# Maturing a nanobody against a tryptophan-centred site

The most distinctive feature of this site is a single tryptophan, held in a loop of the target and touched by all three binding loops of the nanobody that faces it. The target is a DinB family protein from a Thorarchaeota archaeon, and the sequence used here may be only one domain of it.

Target sequence: MTERFTMSIKNTFAKGLLRQYQSSWKMLRNAIENVPDEKWHDGSEDWYFSLSAYHIVETMEFYMNDDPDVMNWGSRAGFDWDNVKDKQKDVLPKISKKLVMTYLDEMEKRFTQTINSMTTEKIESKDGFHWFDSIFEKLLYLLRHNMHHNGELSRTLRDWGCKRSKWV

Starting nanobody: QVQLVESGGGLVQAGGSLRLSCAASGSTSNIYSMGWYRQAPGKERELVAAIMIDSPSTYYADSVKGRFTISRDNAKNTVYLQMNSLKPEDTAVYYCAAKLYGSRADYWGQGTQVTVSS

Structure prediction before any mutation:
Amino acid sequence: MTERFTMSIKNTFAKGLLRQYQSSWKMLRNAIENVPDEKWHDGSEDWYFSLSAYHIVETMEFYMNDDPDVMNWGSRAGFDWDNVKDKQKDVLPKISKKLVMTYLDEMEKRFTQTINSMTTEKIESKDGFHWFDSIFEKLLYLLRHNMHHNGELSRTLRDWGCKRSKWV
Amino acid sequence: QVQLVESGGGLVQAGGSLRLSCAASGSTSNIYSMGWYRQAPGKERELVAAIMIDSPSTYYADSVKGRFTISRDNAKNTVYLQMNSLKPEDTAVYYCAAKLYGSRADYWGQGTQVTVSS
Repeated sequence: MTERFTMSIKNTFAKGLLRQYQSSWKMLRNAIENVPDEKWHDGSEDWYFSLSAYHIVETMEFYMNDDPDVMNWGSRAGFDWDNVKDKQKDVLPKISKKLVMTYLDEMEKRFTQTINSMTTEKIESKDGFHWFDSIFEKLLYLLRHNMHHNGELSRTLRDWGCKRSKWV
Repeated sequence: QVQLVESGGGLVQAGGSLRLSCAASGSTSNIYSMGWYRQAPGKERELVAAIMIDSPSTYYADSVKGRFTISRDNAKNTVYLQMNSLKPEDTAVYYCAAKLYGSRADYWGQGTQVTVSS
């Protein structure tokens, strides 16, 4: 190994992002573990805890694409949001914990593989998410988005008198 | 269901200014981006400017950088396009669009005509 970096993360910013994402995923898993099964599809008047958890994972897939227009929303749950005309709470999909956890495992693997191949040129470059000046900014935004929703889940657990998600 | 209503278009002399507005109503909580597209006769619709709803992140097409500014009033669910130093080449129908989490389809306004005379 003369000049080449190892197959591990070669970019300091990508390494830092991966470690922060790993913490965010542990916090999401902990929140899901702490919600009682009977409350998994409970929540606000027009939303479920389960859908909030699914949203966190689905937006990871969304932002990991190079182009916002390729996302097939709902496909992992066998659901097509574009085909649901009346989005009342009683017709929203009831997505299982197992499905959400499986999806999270897949996104963690995909994110880790992407980060392990991340170069300085790549993370500083742009993609089809035109609003971001770099993939680095996009990944920072996604981390903020994940933690915002993790906080909402943790607050919900507290309001229900459940064990809160652990900060890690 | 999101409804987008544009306003502020019109006829203006080259070098002049216009301010477009786009008000969003309906189920707006999942909007993650709003933007302005334009389409001149015989040309493809092109993205002019876009803004993230929860971030100061913005995009401008090269042809409008330094002349156009997109901004947002979150309290009103409204985005603005300030168009300065207008050129005849800016003549087009300008469309507001919104992108939502959970929807592959974008929502579009009806468009507003901007005409820049020489």

The tryptophan is W131 of the target. Around it lie H130 and F132 in the same loop, and helix residues F62, Y63, E137 and Y141. To one side is a charged region that includes the target's D69, D80, D82, K85 and D86. In the starting model, the nanobody's CDR1 placed Y32 and S33 against W131, CDR2 added A50, M52 and S57, and CDR3 contributed K99. Y101, also in CDR3, reached a neighbouring cluster of helix residues.

Binder residues are numbered sequentially along the chain, not by an antibody scheme. Each candidate is compared with the reference, meaning the best design so far, which at first is the starting nanobody. All structures, and all gains, losses and ties, are computed rather than measured. Whether any of these designs really binds is unknown.

## CDR1 and CDR2 around W131

The first candidate carried Y59R. Y59 sits in CDR2, where its aromatic ring rested on the target's H130. The edit replaced that ring with a long, flexible, positively charged chain. Predicted affinity for Y59R was compromised. The model gave no reliable placement for the new arginine, so its contacts cannot be read. A likely reason is the loss of an aromatic surface beside H130.

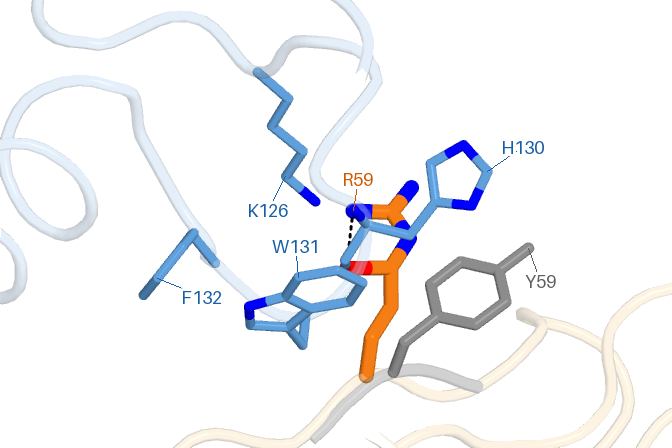
Close-up of Y59R, with the old side chain in gray, the new one in orange and target residues K126, H130, W131 and F132 in blue. The close-ups each come from a single predicted structure, whose polar contacts are dashed; the text goes by what most predictions agree on, which may be fewer bonds.

The next candidate, Y32I, changed CDR1. Y32 lay against two aromatic target residues, F62 and W131. Isoleucine is also greasy, but it is branched and has no ring. The status of Y32I was a predicted affinity greatly diminished versus the reference. No dependable pose emerged for I32. The probable cause is that an aliphatic side chain cannot replace the broad, flat face that tyrosine offered to two aromatic neighbours.

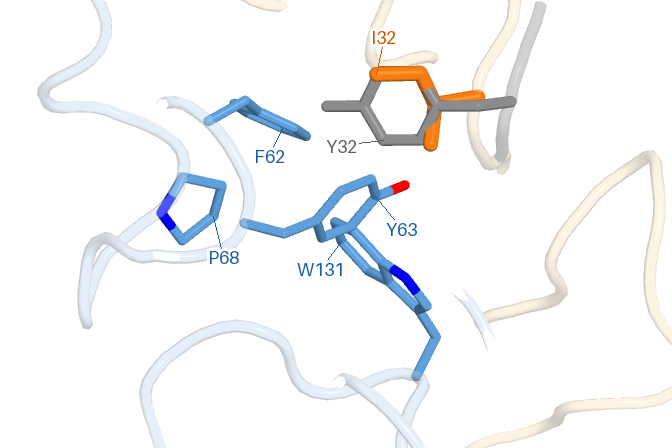
Close-up of Y32I, with target residues F62, Y63, P68 and W131.

S55T followed, in CDR2. S55 is a small residue that made contact with the target's Y141. Threonine keeps the hydroxyl and adds one methyl group, so this edit is mainly a small increase in bulk. Variant S55T brought a large loss of predicted affinity. The new side chain was not placed with confidence. Since the polar group was kept, crowding by the extra methyl is a reasonable guess, though no contact confirms it.

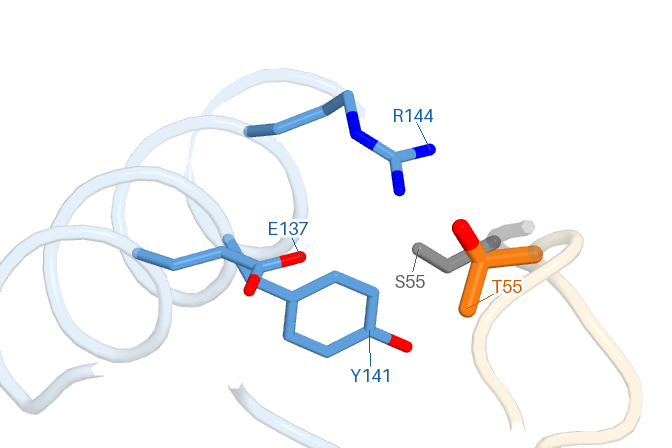
Close-up of S55T, with target residues E137, Y141 and R144.

Y32V returned to the CDR1 tyrosine that touched F62 and W131. Valine is smaller than isoleucine and likewise has no ring. For the Y32V variant, modelled affinity for the target fell steeply relative to the reference. Again the model offered no trustworthy position for the new residue. The inference drawn from Y32I fits here too: this position seems to need an aromatic ring, not just any hydrophobic side chain.

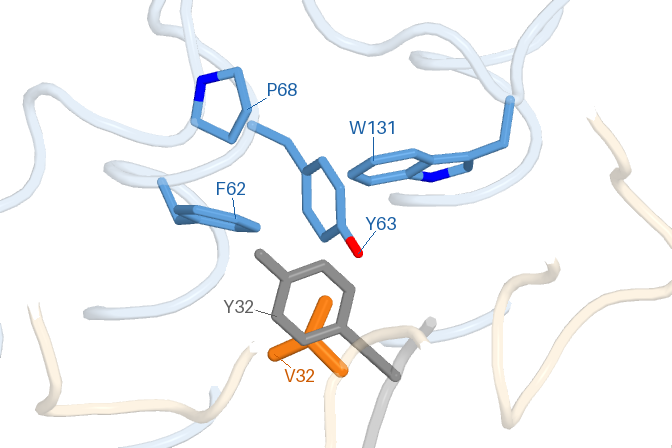
Close-up of Y32V, with target residues F62, Y63, P68 and W131.

A50Y tested the other extreme of size. A50, in CDR2, is a tiny residue in contact with W131, and tyrosine is far larger. A50Y yielded a binder that, compared with the reference, was predicted to grip the target much less firmly. Y50 had no settled pose to examine. Although an aromatic residue might look like a natural partner for a tryptophan, the space beside A50 is probably too limited for one.

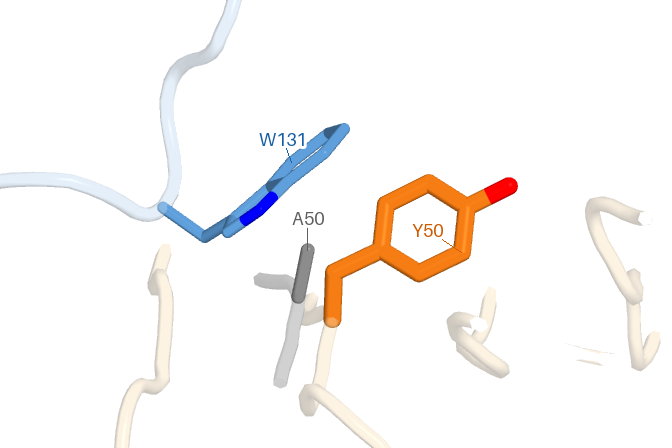
Close-up of A50Y, with target residue W131.

Y32F+I53T combined an edit in CDR1 with one in CDR2. Y32 still touched F62 and W131, and phenylalanine keeps its ring while dropping the hydroxyl. I53 had no steady contact with the target, and threonine is more polar. Predicted affinity for Y32F+I53T improved, and this candidate became the reference. F32 kept the contacts with F62 and W131, while T53, like I53, had no steady contact. Elsewhere, S27 gained a hydrogen bond to the target's D86, and S57 now touched F132. The result suggests that the hydroxyl at position 32 was dispensable, but the two edits came together and the gain cannot be assigned to either.

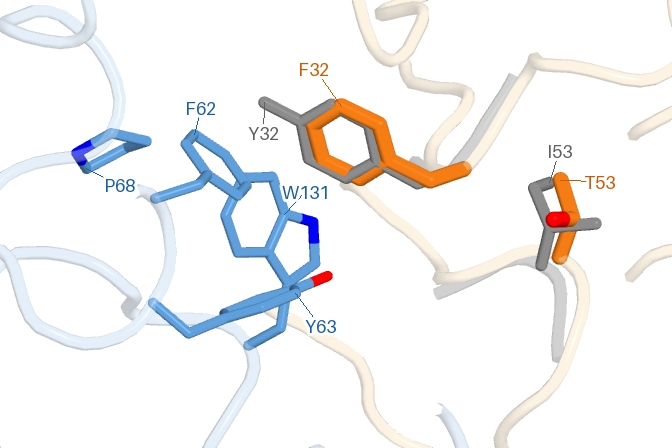
Close-up of Y32F+I53T, with target residues F62, Y63, P68 and W131.

## The H130 contact and the Y101 cluster

Y59R+G102R paired the earlier CDR2 edit with one in CDR3. Y59 rested on H130. G102, which has no side chain, came only marginally close to W73, W81, D82 and K85 of the target. The edits placed an arginine at both positions. The status of Y59R+G102R was a predicted affinity diminished versus the reference. This time R59 did contact H130, and R102 reached W47 and W81 and formed a hydrogen bond to H55. Those added contacts do not explain the loss. Y59R had also scored lower alone, against the earlier reference, but the effect of G102R was never isolated.

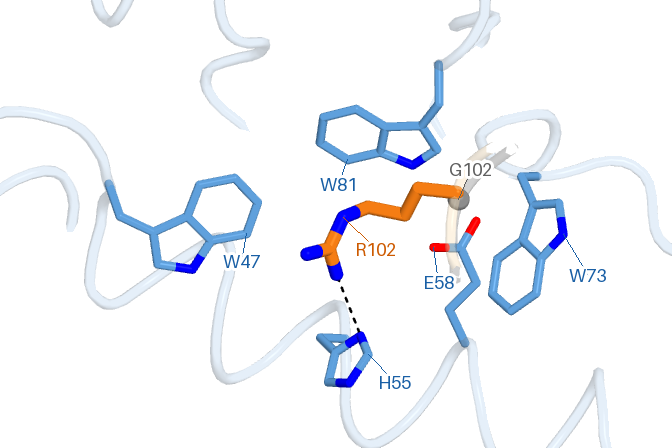
Close-up of G102R from the Y59R+G102R candidate, with target residues W47, H55, E58, W73 and W81.

Y101F removed a single hydroxyl from CDR3. Y101 touched H55, T59, F62, Y63 and W73 of the target and formed hydrogen bonds to Y63 and Y141. Phenylalanine keeps the ring but cannot make those hydrogen bonds through its side chain. Variant Y101F brought a large loss of predicted affinity. No reliable pose was available for F101. The likeliest reason is the loss of the hydroxyl, the only part of the side chain that changed.

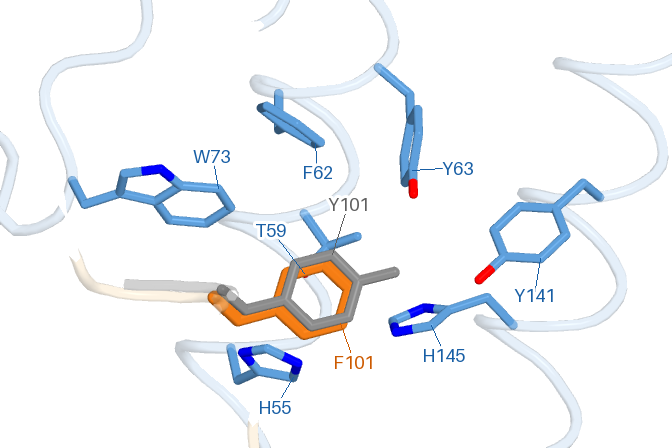
Close-up of Y101F, with target residues H55, T59, F62, Y63, W73, Y141 and H145.

## Two positions in CDR1

N30S changed a CDR1 residue that had no steady contact with the target. Asparagine and serine are both polar and uncharged, and serine is smaller. For the N30S variant, predicted affinity for the target rose relative to the reference, and the edit was carried forward. S30 made no steady contact either, so the interface offers no explanation for the gain.

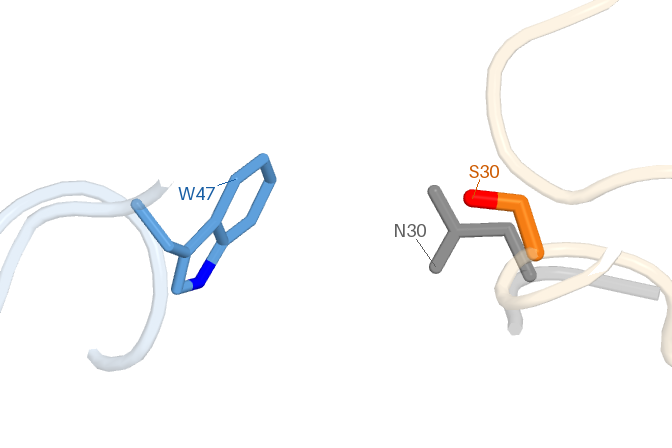
Close-up of N30S, with target residue W47.

F32V then tested position 32 in the updated reference. F32 lay against F62 and W131, and valine would remove its ring. F32V yielded a binder that, compared with the reference, was predicted to grip the target far less firmly. V32 could not be placed confidently. The result agrees with Y32I and Y32V: whether the residue replaced was tyrosine or phenylalanine, losing the aromatic ring came with a large predicted penalty.

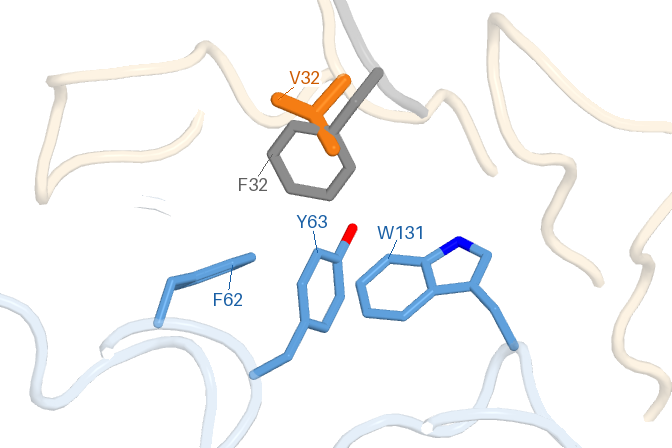
Close-up of F32V, with target residues F62, Y63 and W131.

## The acidic patch and the edge of CDR2

S103H+R104H changed two neighbouring CDR3 residues. S103 formed a hydrogen bond to the target's D82. R104, in the current reference, formed a hydrogen bond to N72 and a salt bridge with D80. Predicted affinity for S103H+R104H was compromised. H103 kept the bond to D82 and added contact with K85, while H104 bonded to D82 instead of engaging N72 and D80. Histidine is usually mostly neutral, so losing arginine's full positive charge beside D80 is a plausible cause. The pair does not show how much S103H contributed.

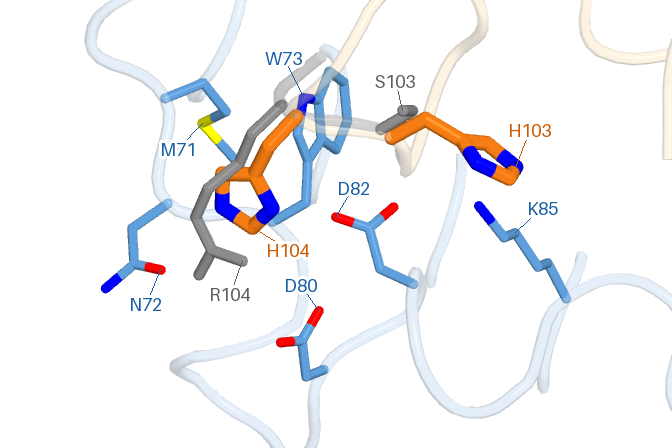
Close-up of S103H+R104H, with target residues M71, N72, W73, D80, D82 and K85.

T58A trimmed a CDR2 residue that only grazed H130 and W131. Alanine is smaller than threonine and lacks its hydroxyl. The status of T58A was a predicted affinity diminished versus the reference. A58 retained a faint contact with W131 but none with H130. The smaller side chain may simply leave less surface against the target, though such light contacts explain little with certainty.

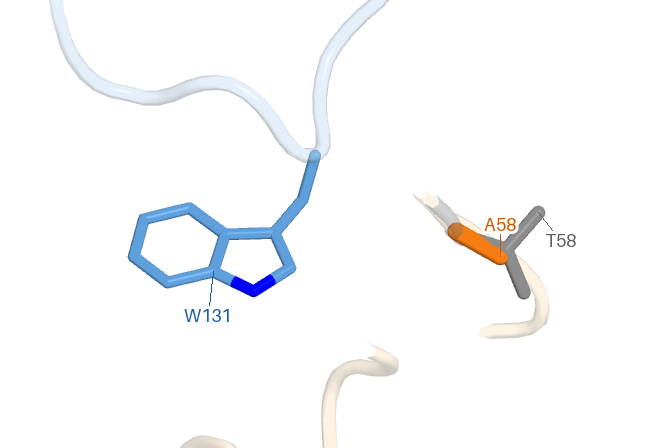
Close-up of T58A, with target residue W131.

## Y101 among the helix residues

Y101R went back to the CDR3 tyrosine. It was still surrounded by H55, T59, F62, Y63 and W73, with hydrogen bonds to Y63 and Y141. Arginine can form hydrogen bonds, but it is charged and has no aromatic ring. Variant Y101R brought a large loss of predicted affinity. The model did not settle on a position for R101. A charged, flexible chain is probably a poor substitute for a ring among so many aromatic neighbours.

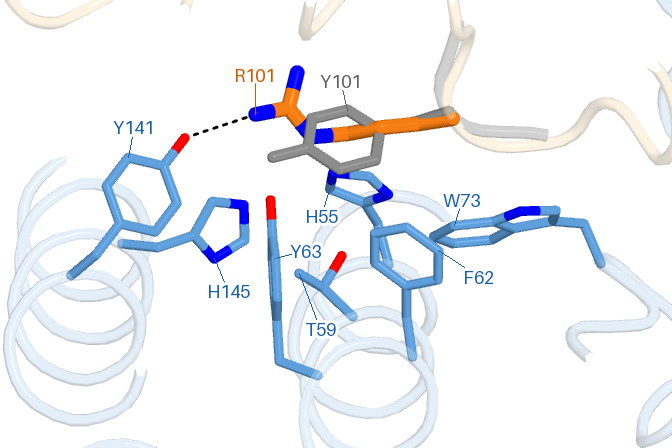
Close-up of Y101R, with target residues H55, T59, F62, Y63, W73, Y141 and H145.

Y101F was then tried again, now in a reference that also contained Y32F, I53T and N30S. Y101's contacts were the same as before, including both hydrogen bonds. For the Y101F variant, modelled affinity for the target once more fell steeply relative to the reference. F101 again lacked a dependable pose. Together, the candidates at this position suggest that it needs both the ring and the hydroxyl of tyrosine.

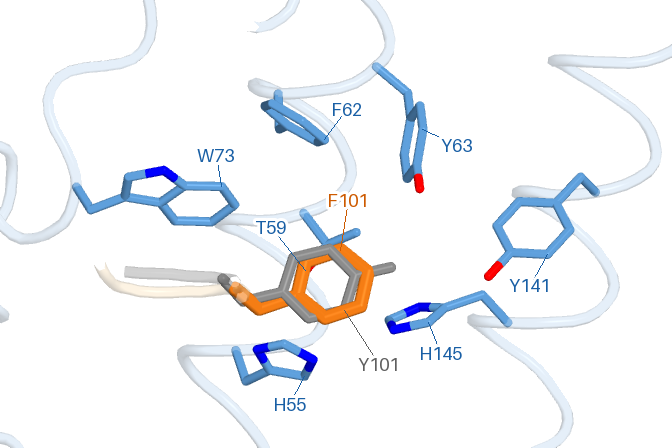
Close-up of Y101F in the later reference, with target residues H55, T59, F62, Y63, W73, Y141 and H145.

## The far side of CDR2 and the base of the acidic patch

S57H+Y59I altered two CDR2 residues. S57 touched W131 and F132 and formed a hydrogen bond to E137, while Y59 rested on H130. Histidine is much bulkier than serine, and isoleucine has no aromatic ring. S57H+Y59I yielded a binder that, compared with the reference, was predicted to grip the target far less firmly. Neither new residue had a reliable placement. Crowding at position 57 and the missing ring at position 59 are both possible causes, and this candidate cannot separate them.

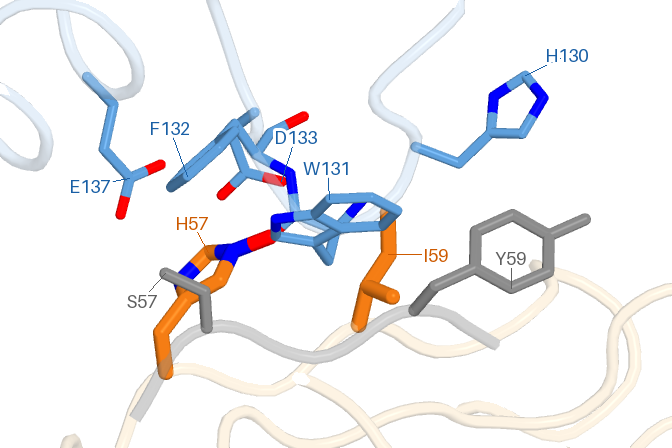
Close-up of S57H+Y59I, with target residues H130, W131, F132, D133 and E137.

R104M isolated one of the CDR3 positions seen earlier. R104 formed a hydrogen bond to N72 and a salt bridge with D80. Methionine is long and flexible too, but it carries no charge. Predicted affinity for R104M was severely compromised. M104 had no trustworthy pose. The loss of positive charge near the target's acidic residues is the likely reason, and it fits the result for S103H+R104H.

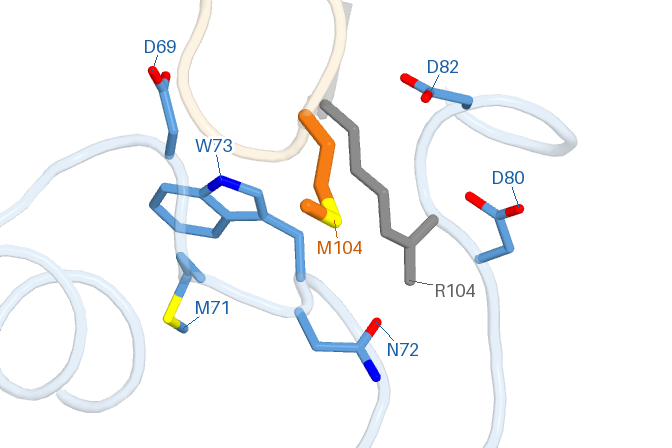
Close-up of R104M, with target residues D69, M71, N72, W73, D80 and D82.

## The centre of CDR1 and the tip of CDR3

S33A changed a CDR1 residue directly against W131. S33 both touched that tryptophan and formed a hydrogen bond to it. Alanine is similar in size but has no hydroxyl. The status of S33A was a predicted affinity improved over the reference, and the edit was carried forward. A33 kept its contact with W131 and lost the hydrogen bond. A small nonpolar side chain may suit the tryptophan's largely hydrophobic surface better than a polar one.

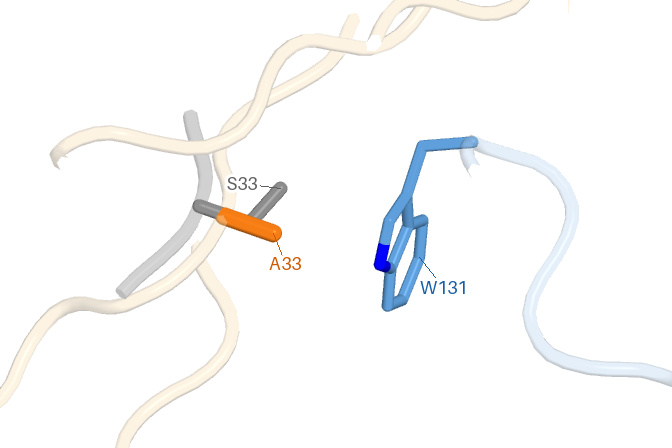
Close-up of S33A, with target residue W131.

L100V shortened a CDR3 side chain that came only lightly into contact with W73 and K85. Valine is also hydrophobic but slightly smaller. Variant L100V gave predicted affinity parity, and the reference stayed as it was. V100 kept a slight contact with K85 and lost the one with W73, while the backbone of Q1 gained a hydrogen bond to D86. So light a contact probably had little to lose.

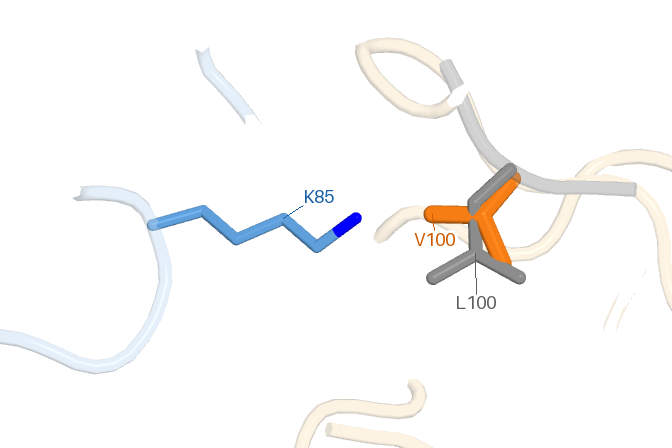
Close-up of L100V, with target residue K85.

The overall best is therefore the design carrying N30S, Y32F, S33A and I53T. Its predicted affinity is far better than that of the starting nanobody, although its modelled interface is only moderately confident.

Final nanobody: QVQLVESGGGLVQAGGSLRLSCAASGSTSSIFAMGWYRQAPGKERELVAAIMTDSPSTYYADSVKGRFTISRDNAKNTVYLQMNSLKPEDTAVYYCAAKLYGSRADYWGQGTQVTVSS

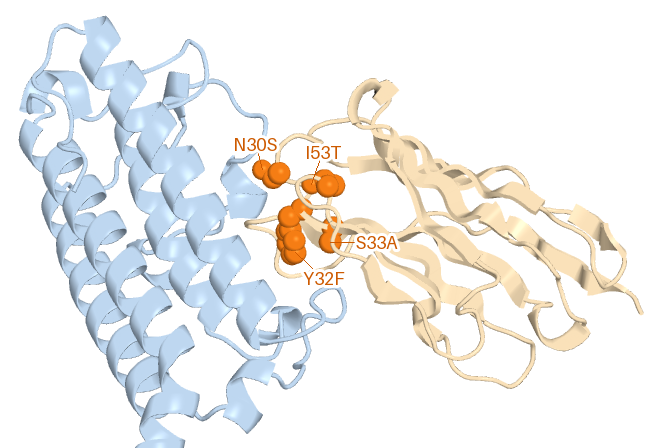
The whole final complex, with the target in pale blue, the binder in pale orange and the side chains that differ from the start shown as orange spheres.

## What this target wants from a binder

The predictions favor an aromatic residue at binder position 32, facing the target's F62 and W131. Phenylalanine appeared in the best design, while isoleucine and valine were strongly disfavored. They also favor tyrosine at 101: neither phenylalanine, which lacks the hydroxyl, nor arginine, which lacks the ring, was tolerated among H55, T59, F62, Y63 and W73.

Close to W131, small residues look best. Alanine was favored over serine at 33 and over tyrosine at 50. Serine at 55 was strongly preferred to threonine, so even modest added bulk near Y141 seems risky. At 57, serine is the safer choice, although histidine was tested only alongside another edit.

Tyrosine at 59 suits H130 better than arginine. Isoleucine there also belonged to a losing candidate, but its own effect is unknown. Threonine at 58 was preferred to alanine.

Facing the acidic patch, the predictions favor keeping arginine at 104, since neutral methionine was strongly disfavored. Its contacts shifted between models, however, and it is not among the main contacts of the final one, so its exact role remains unsure. S103 bonds to D82, and K99 forms a salt bridge with D69. K99 was never varied, but its opposite charge makes it sensible to retain. Extra negative charge near D69 is best avoided, because the binder's own D106 already lies close to it.

Edits away from direct contact can matter as well. N30S was favored without any visible contact to explain it, and I53T came with a gain it shared with Y32F. Position 100 seems more permissive, with leucine and valine predicted to perform about equally.